Interviewer: The target is methylmalonyl-CoA epimerase from Pseudomonadota: MSEPISVSGVGQIARTVSDLAQSVAWYSDVLGLRHLYTFGNMAFFECGETRLMLTETEALAPESIVYFSSSDIVGDSNTLIARGVEFVQAPQLVHQHEDGSQEWMGFFNDPDGRPLGLMERRVGN

The starting binder is a nanobody: QVQLQESGGGLVQAGGSLRLSCAVSGITSIILREYWYRQAPGKQRELVAIIYIGGGAYYADSAKGRFTISRDNTKNTVYLQMDNLKPEDTAVYYCNAEVYLGDYWGQGTQVTVSS

Predicted structure:
Amino acid sequence: MSEPISVSGVGQIARTVSDLAQSVAWYSDVLGLRHLYTFGNMAFFECGETRLMLTETEALAPESIVYFSSSDIVGDSNTLIARGVEFVQAPQLVHQHEDGSQEWMGFFNDPDGRPLGLMERRVGN
Amino acid sequence: QVQLQESGGGLVQAGGSLRLSCAVSGITSIILREYWYRQAPGKQRELVAIIYIGGGAYYADSAKGRFTISRDNTKNTVYLQMDNLKPEDTAVYYCNAEVYLGDYWGQGTQVTVSS
């Protein structure tokens, strides 16, 4: 058998933002991520085993959509709505796998108007 | 079935303006992002602009300050307003709509900018 490489997960995700102070406040107060530290135009957050890095720039990059995992997508979406988030799509089934498991997702926007996902994988009935 | 139909292309003098439209029909999934690309003869297709579902936008360096992407949700139509056009903007312009598990392309509309 071939030897596997030692990659075990996503260590960090970087995203550009237009206003670092605004995004730091939003990620901390709305999403509830723990702000770790800020170095110059970069801010870092804890997100499970993955560190989220925000970089302030005038020229926002076309970012990948980050899907945050949830163990209770309906409950978490209600909490986000109470904190002022407007969902562009409320949590719903978006895909069912052949093994019966389901992908549930809702979508909302970051402070720069770009989509973020909330997702929960459910065992199908 | 899903269909994307571009319109609004044509011949315009340098310095002029055009507004491209991309009408979307038949879609049953949420559109997460919509794109405008262009391809000049003999060149690779290049990104021009992105509009996100929440209204944010991204512009390639060649488009910044001259082009504006927008969406009319009541008509399911994405626009590219192109101002101060230059001969190097001559290309076939394509729209693309991205859903969670794939994307759809339009047929393209020709833009020709004469000097």
């Amino acid at each position: 058998m071939s030897e596997p490489i030692s990659v075990s997960g996503v260590g960090q995700i970087a995203r550009t933002v237009s206003d670092l102070a605004q995004s730091v406040a939003w990620y901390s107060d709305v999403l509830g991520l723990r702000h770790l530290y800020t170095f110059g135009n970069m801010a870092f957050f804890e997100c499970g085993e993955t560190r989220l890095m925000l970089t302030e720039t005038e020229a926002l990059a076309p970012e990948s959509i980050v899907y945050f995992s949830s163990s209770d997508i309906v409950g978490d979406s209600n909490t986000l709505i109470a904190r002022g988030v407007e969902f562009v799509q409320a949590p719903q089934l978006v895909h069912q796998h052949e093994d019966g498991s389901q992908e549930w997702m809702g979508f909302f926007n970051d402070p720069d108007g770009r989509p973020l996902g909330l997702m929960e994988r459910r065992v199908g009935n | 079935q899903v269909q994307l139909q571009e319109s609004g292309g044509g011949l315009v003098q340098a310095g002029g303006s055009l507004r491209l439209s991309c009408a979307v029909s038949g879609i049953t999934s949420i559109i997460l992002r919509e794109y405008w690309y262009r391809q000049a003869p003999g060149k690779q297709r290049e990104l021009v602009a992105i509009i996100y579902i929440g209204g944010g936008a991204y512009y390639a360096d060649s488009a910044k300050g001259r082009f504006t992407i927008s969406r009319d949700n009541t008509k399911n139509t994405v626009y590219l307003q192109m101002d101060n056009l230059k001969p190097e903007d001559t290309a076939v312009y394509y729209c693309n709509a991205e859903v969670y598990l794939g994307d759809y392309w339009g047929q393209g509309t020709q833009v020709t900018v004469s000097s």

Where do they meet?

Designer: The site spans target strands carrying Tyr67, Val94, Met105, Phe107 and Pro115, and loops carrying Pro62, Ile65, Val88 and Gln89. All structures and outcomes here are computed predictions about the interface, not measurements. Numbering is sequential along each chain, with no antibody scheme.

Interviewer: How does the candidate G54N/L101Q fare?

Designer: The binder's Gly54, in CDR2, grazes target Asn109 and Gly113, while its Leu101, in CDR3, brushes target His95. The pair is predicted to be very damaging. The model cannot place the binder reliably, and either swap could be responsible.

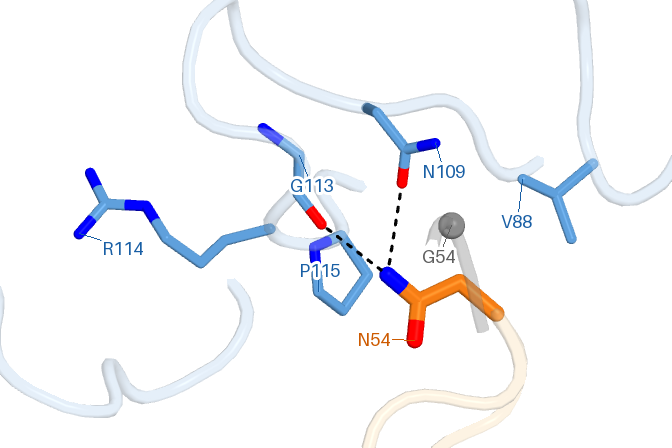
G54N beside target Asn109 and Gly113, with the old side chain gray, the new one orange and target residues blue. Only one of the repeated predictions is pictured each time, with dashes for its possible hydrogen bonds; some don't hold up in repeat predictions, and the text doesn't count them.

Interviewer: What about V99T?

Designer: The binder's Val99, in CDR3, has no consistent contact with the target. This swap is predicted to be advantageous, and the candidate becomes the parent sequence, the basis for further swaps. Threonine makes no lasting contact either, but binder Arg33 and Tyr100 gain hydrogen bonds to the backbones of target Pro62 and Val94, respectively. The effect may be indirect, through the loop's shape.

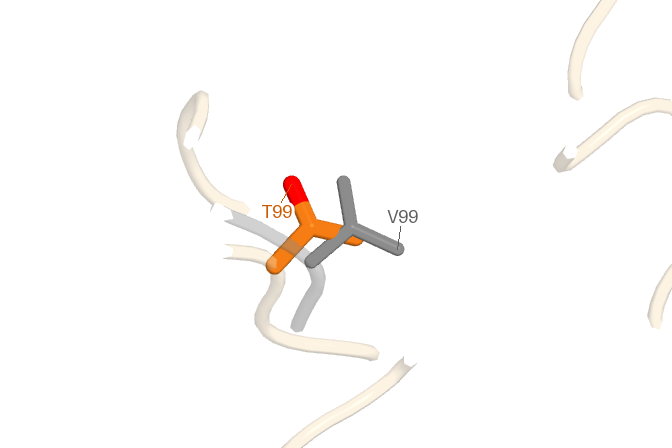
V99T, with no target residue near enough to draw.

Interviewer: And I50W, in CDR2?

Designer: Binder Ile50 rests against target Pro62. With tryptophan, the candidate is far less likely to bind, by the model. No convincing complex emerges, perhaps because the large ring lacks room among its neighbours.

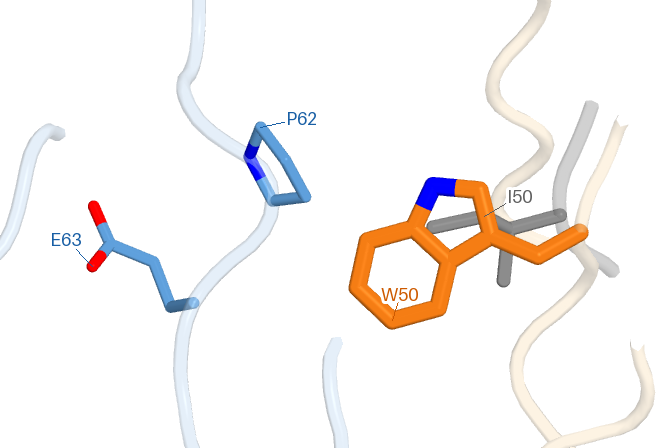
I50W near target Pro62 and Glu63.

Interviewer: What does I53L do?

Designer: Ile53, in the binder's CDR2, touches target Val88. Leucine is predicted to be harmful. It keeps that contact and adds target Phe107, while binder Arg33 loses its hydrogen bond to target Pro62. The different branching may shift how the binder sits, so an added contact need not be a gain.

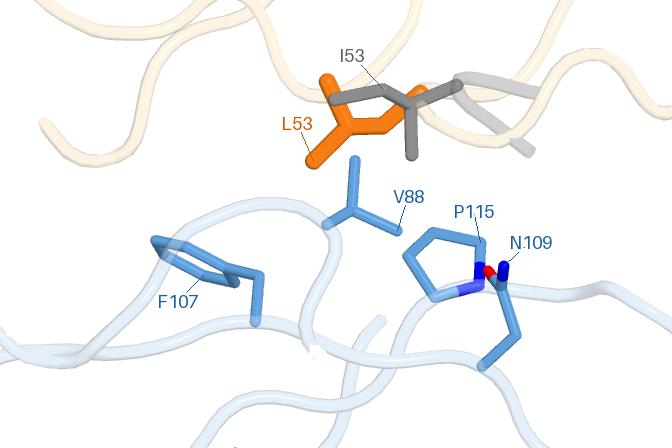
I53L with target Val88 and Phe107.

Interviewer: Suppose the candidate carries I50W/Y100F.

Designer: Binder Ile50 meets target Pro62. Binder Tyr100, in CDR3, lies against target Tyr67, Val94 and Met105 and hydrogen bonds to the Val94 backbone. Together the swaps are predicted to be severely damaging, leaving the binder's position uncertain. I50W does that alone, so this says little about phenylalanine.

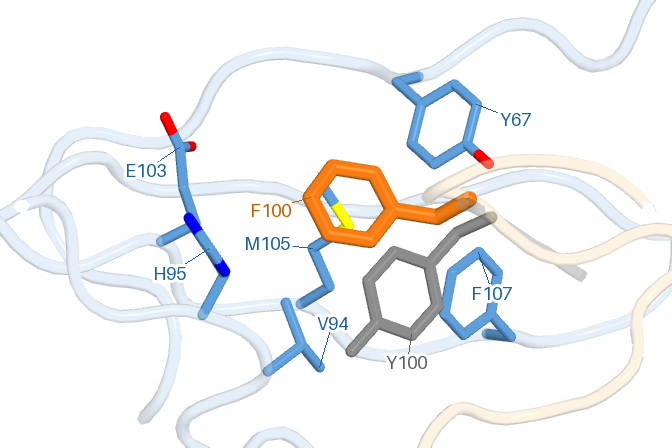
Y100F among target Tyr67, Val94 and Met105.

Interviewer: How about I30H/G54I?

Designer: Ile30, in the binder's CDR1, sits against target Gln89 and Phe107, and binder Gly54 just reaches target Asn109. The combination is predicted to be very harmful, and the model finds no trustworthy placement. Histidine may be too polar for that patch, or position 54 may need glycine's small size and flexibility. Both candidates that replace this glycine fare badly, but each carries a second swap.

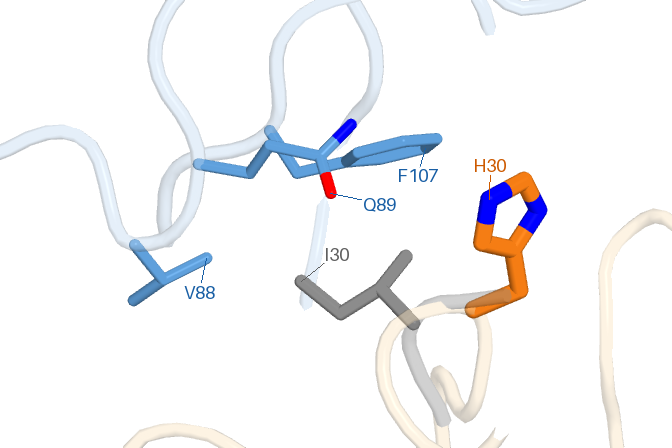
I30H, laid onto the parent's pose, near target Val88, Gln89 and Phe107.

Interviewer: What happens in CDR1 with R33F?

Designer: Binder Arg33 hydrogen bonds to the backbones of target Pro62 and Glu63 and leans on target Ile65 and Pro115. By the model, phenylalanine makes binding much less likely. There is no dependable arrangement to inspect, but a bulky, rigid ring may fit poorly against this loop.

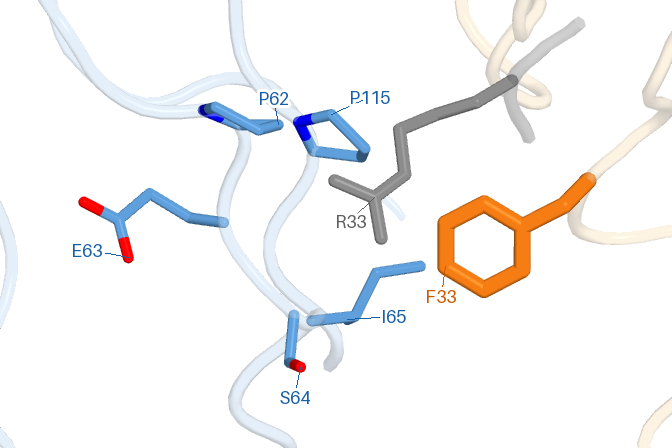
R33F beside target Pro62, Glu63, Ile65 and Pro115.

Interviewer: And G56K?

Designer: Gly56, in the binder's CDR2, makes no regular contact with the target. Lysine is predicted to be tolerated, with about the same result as the parent sequence, which stays unchanged. It hydrogen bonds to the backbone of target Asp112, and binder Ile53 reaches target Pro115. Meanwhile, binder Arg33 loses its bond to target Pro62 and its contact with Pro115, so the gains and losses may cancel.

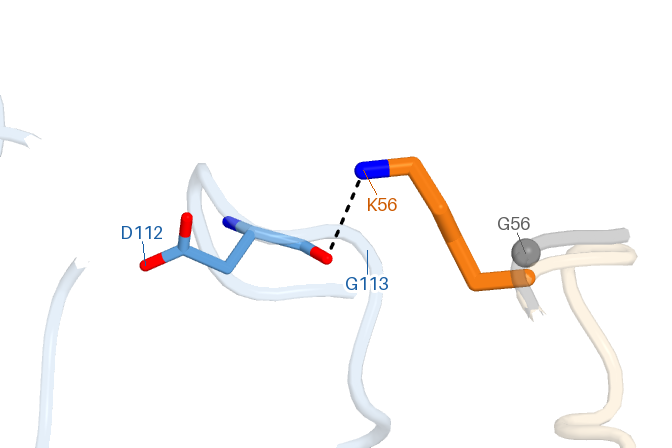
G56K next to target Asp112 and Gly113.

Interviewer: What comes of R33S/I50W?

Designer: Both binder residues meet the same target loop, Arg33 through its bonds to Pro62 and Glu63, and Ile50 by resting on Pro62. The pair is predicted to be helpful, and both swaps join V99T in the parent sequence. Ser33 has no persistent target contact, but Trp50 spreads across target Leu60, Ala61 and Pro62. Binder Tyr35 and Leu47 now touch that proline as binder Tyr58 leaves it, and binder Leu32 gains target Pro115.

Since tryptophan is damaging with Arg33 present, the small serine probably makes room for it, trading hydrogen bonds for broader nonpolar contact. What serine would do alone is unknown.

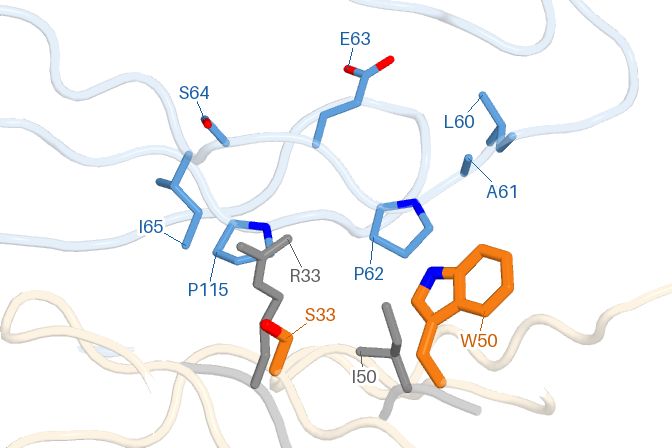
R33S/I50W along the target stretch from Leu60 to Ile65, with Pro115.

Interviewer: Where does Y35K lead?

Designer: Tyr35, in the binder's CDR1, lies against target Pro62. This candidate is less likely to bind, by the model. Lysine finds no stable partner on the target, binder Leu47 loses Pro62 too, and binder Glu98 leaves target Ile65. Binder Tyr52 gains a bond to the target Glu63 backbone and binder Ile53 touches target Pro115, but these apparently do not compensate. An aromatic face probably suits the proline ring better than a charged, flexible chain.

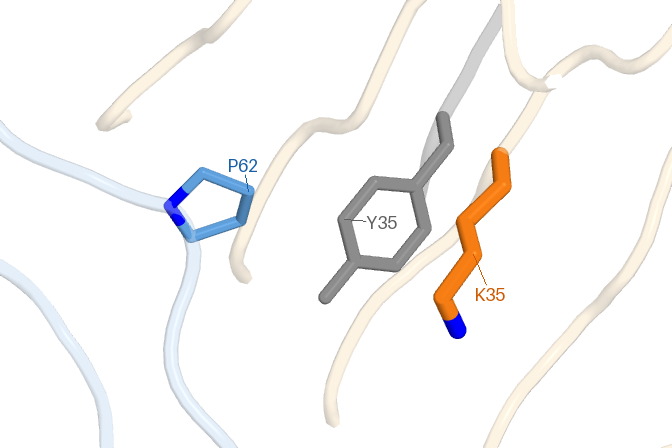
Y35K beside target Pro62.

Interviewer: What about Y100I?

Designer: In the parent sequence, binder Tyr100 covers target Tyr67, Val94, Met105 and Phe107. Isoleucine is predicted to be highly damaging. It retains only Val94 and Phe107, while target Pro115 exchanges binder Leu32 for Ile53. A short, branched side chain seems unable to span this broad patch, even though it is hydrophobic.

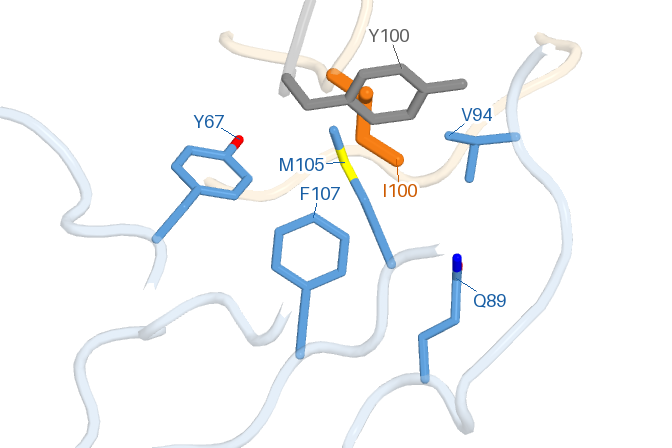
Y100I facing target Tyr67, Val94, Met105 and Phe107.

Interviewer: How does Y52W compare with the parent sequence?

Designer: Tyr52, in the binder's CDR2, rests on target Arg114 and Pro115. The swap is predicted to be harmful. Tryptophan keeps both contacts and adds target Leu60 and Gly113, but binder Tyr58 loses a hydrogen bond to the target Asp112 backbone. The larger ring may gain its extra surface by disturbing a neighbour.

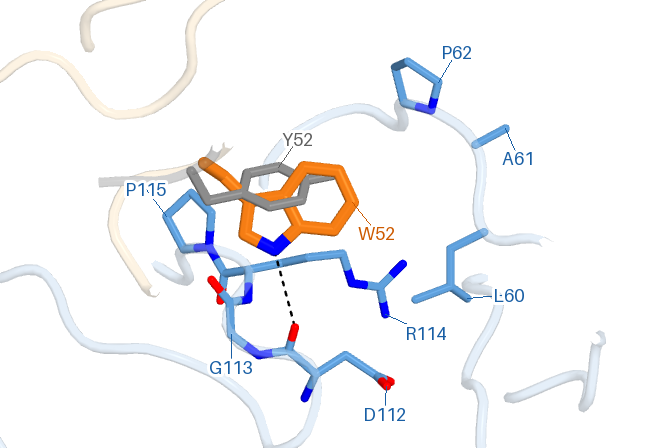
Y52W among target Leu60, Gly113, Arg114 and Pro115.

Interviewer: And Y52E, at the same position?

Designer: This again replaces the ring lying on target Arg114 and Pro115. Binding becomes far less likely, by the model, which settles on no clear complex. Glutamate might seem a natural partner for arginine, but the tyrosine's flat surface probably matters more here than an opposite charge.

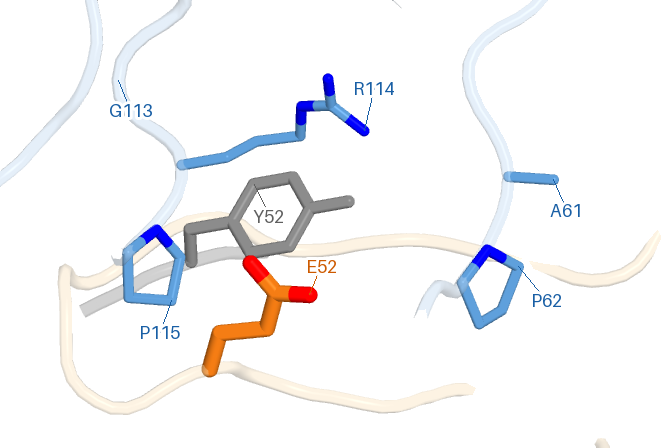
Y52E near target Arg114 and Pro115.

Interviewer: What is the effect of L32T?

Designer: Leu32, in the binder's CDR1, nestles among target Ile65, Phe107 and Pro115. Threonine is predicted to be very damaging. The binder has no reliable position, so the new contacts are unknown. A shorter, polar side chain would plausibly leave this hydrophobic spot underfilled.

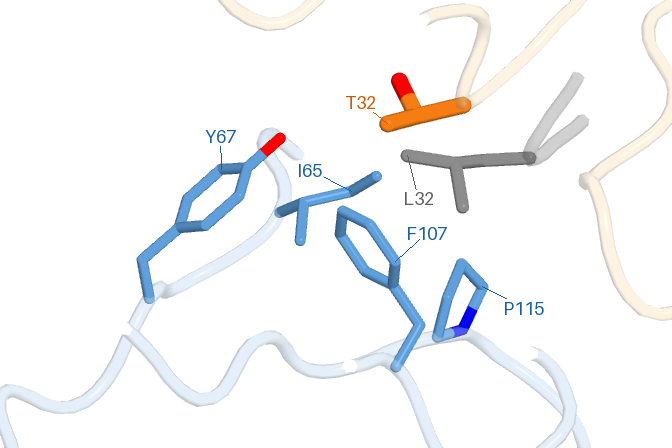
L32T with target Ile65, Phe107 and Pro115.

Interviewer: What does Y100F do by itself?

Designer: It removes only the hydroxyl from the binder tyrosine that touches target Tyr67, Val94, Met105 and Phe107. That is predicted to be harmful, though less so than isoleucine. Phenylalanine holds the first three contacts and loses Phe107. The ring appears to do much of the work, with the hydroxyl perhaps adding reach or a polar interaction.

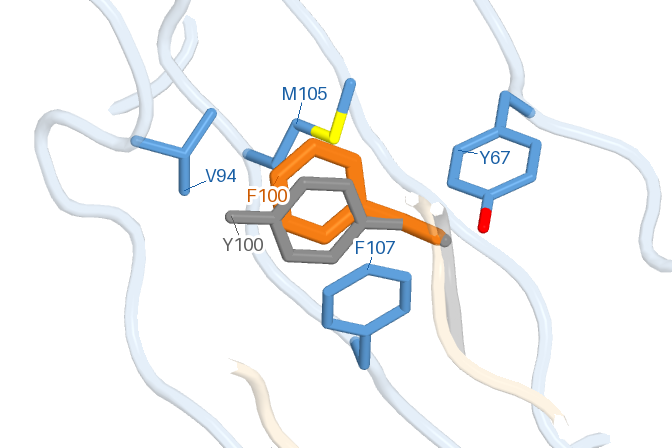
Y100F against target Tyr67, Val94, Met105 and Phe107.

Interviewer: And E98D?

Designer: Glu98, in the binder's CDR3, touches target Ile65. With aspartate, the candidate is less likely to bind, by the model. The side chain no longer stays in touch with the target, although binder Ile53 picks up target Pro115. The charge is unchanged, so the shorter reach is the likely cause.

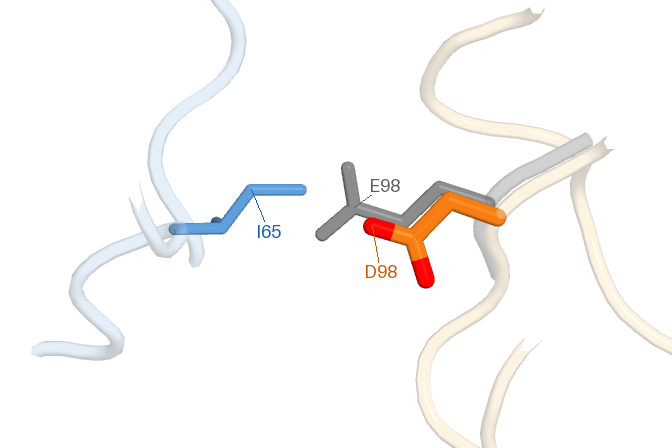
E98D beside target Ile65.

Interviewer: How does G56K fare in the present parent sequence?

Designer: Binder Gly56 still has no regular partner on the target. This time the swap is predicted to be strongly advantageous, and it enters the parent sequence. Lys56 lies against target Gly113, while binder Glu98 lets go of target Ile65. Those contacts hardly explain so large a gain. The same swap makes little difference without R33S/I50W, which suggests that the pair changes how CDR2 sits on the target.

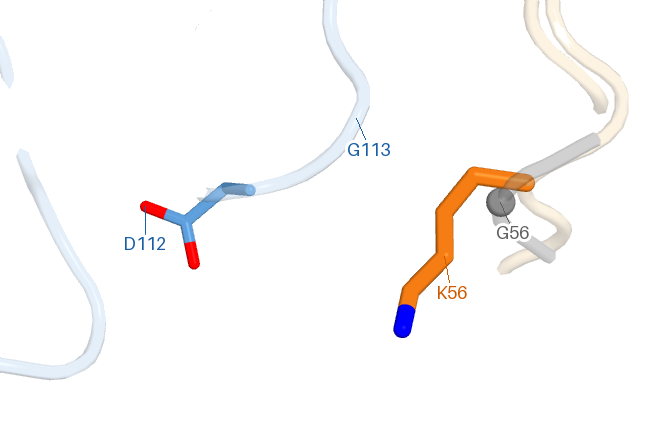
G56K alongside target Asp112 and Gly113.

Interviewer: What about L32G?

Designer: This removes the binder side chain that sits among target Ile65, Phe107 and Pro115. It is predicted to be severely harmful, and no credible complex forms in the model. As with threonine, lost hydrophobic bulk is the probable cause, and glycine may also loosen the loop.

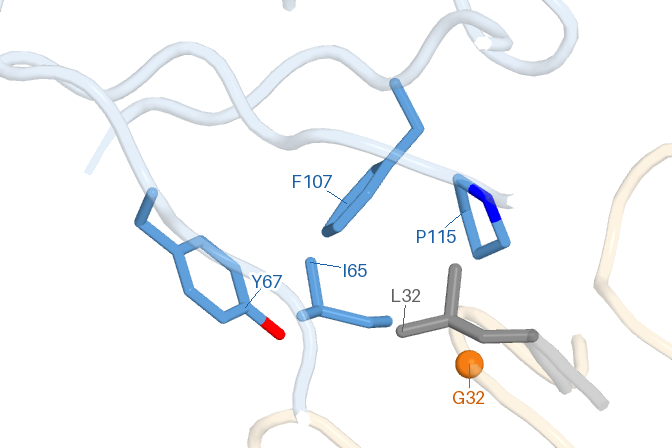
L32G near target Ile65, Phe107 and Pro115.

Interviewer: Which candidate comes out best overall?

Designer: The one carrying R33S/I50W/G56K/V99T. By the model, it is far more likely to bind than the starting nanobody, and its interface is predicted with confidence. Its sequence is: QVQLQESGGGLVQAGGSLRLSCAVSGITSIILSEYWYRQAPGKQRELVAWIYIGGKAYYADSAKGRFTISRDNTKNTVYLQMDNLKPEDTAVYYCNAETYLGDYWGQGTQVTVSS

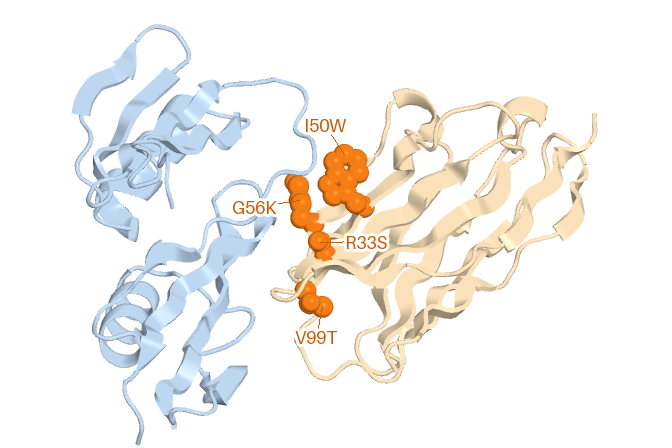
The whole final complex, with the target pale blue, the binder pale orange and the side chains that differ from the start as orange spheres.

Interviewer: So what does this target want from a binder?

Designer: The predictions favor well-fitted nonpolar and aromatic side chains. Binder Leu32 supplies hydrophobic bulk against target Ile65, Phe107 and Pro115, with binder Ile30 nearby on target Gln89 and Phe107. Tyrosine is preferred at binder position 100, across target Tyr67, Val94 and Met105, and at 52, on target Arg114 and Pro115. Binder Tyr35, Trp50 and the framework residue Leu47 surround target Pro62, with the tryptophan favored only alongside the small Ser33. In that setting, binder Lys56 helps near target Gly113, and binder Tyr58 bonds to the target Asp112 backbone. Binder Thr99 seems to help indirectly.

The predictions argue against small or polar residues at binder position 32, charged replacements for the rings at 35 and 52, phenylalanine at 33 and loss of the ring at 100. Even the conservative swaps Y52W, I53L, E98D and Y100F are disfavored. Binder Ile30 and Gly54 are safest left alone, though the evidence there comes only from paired swaps.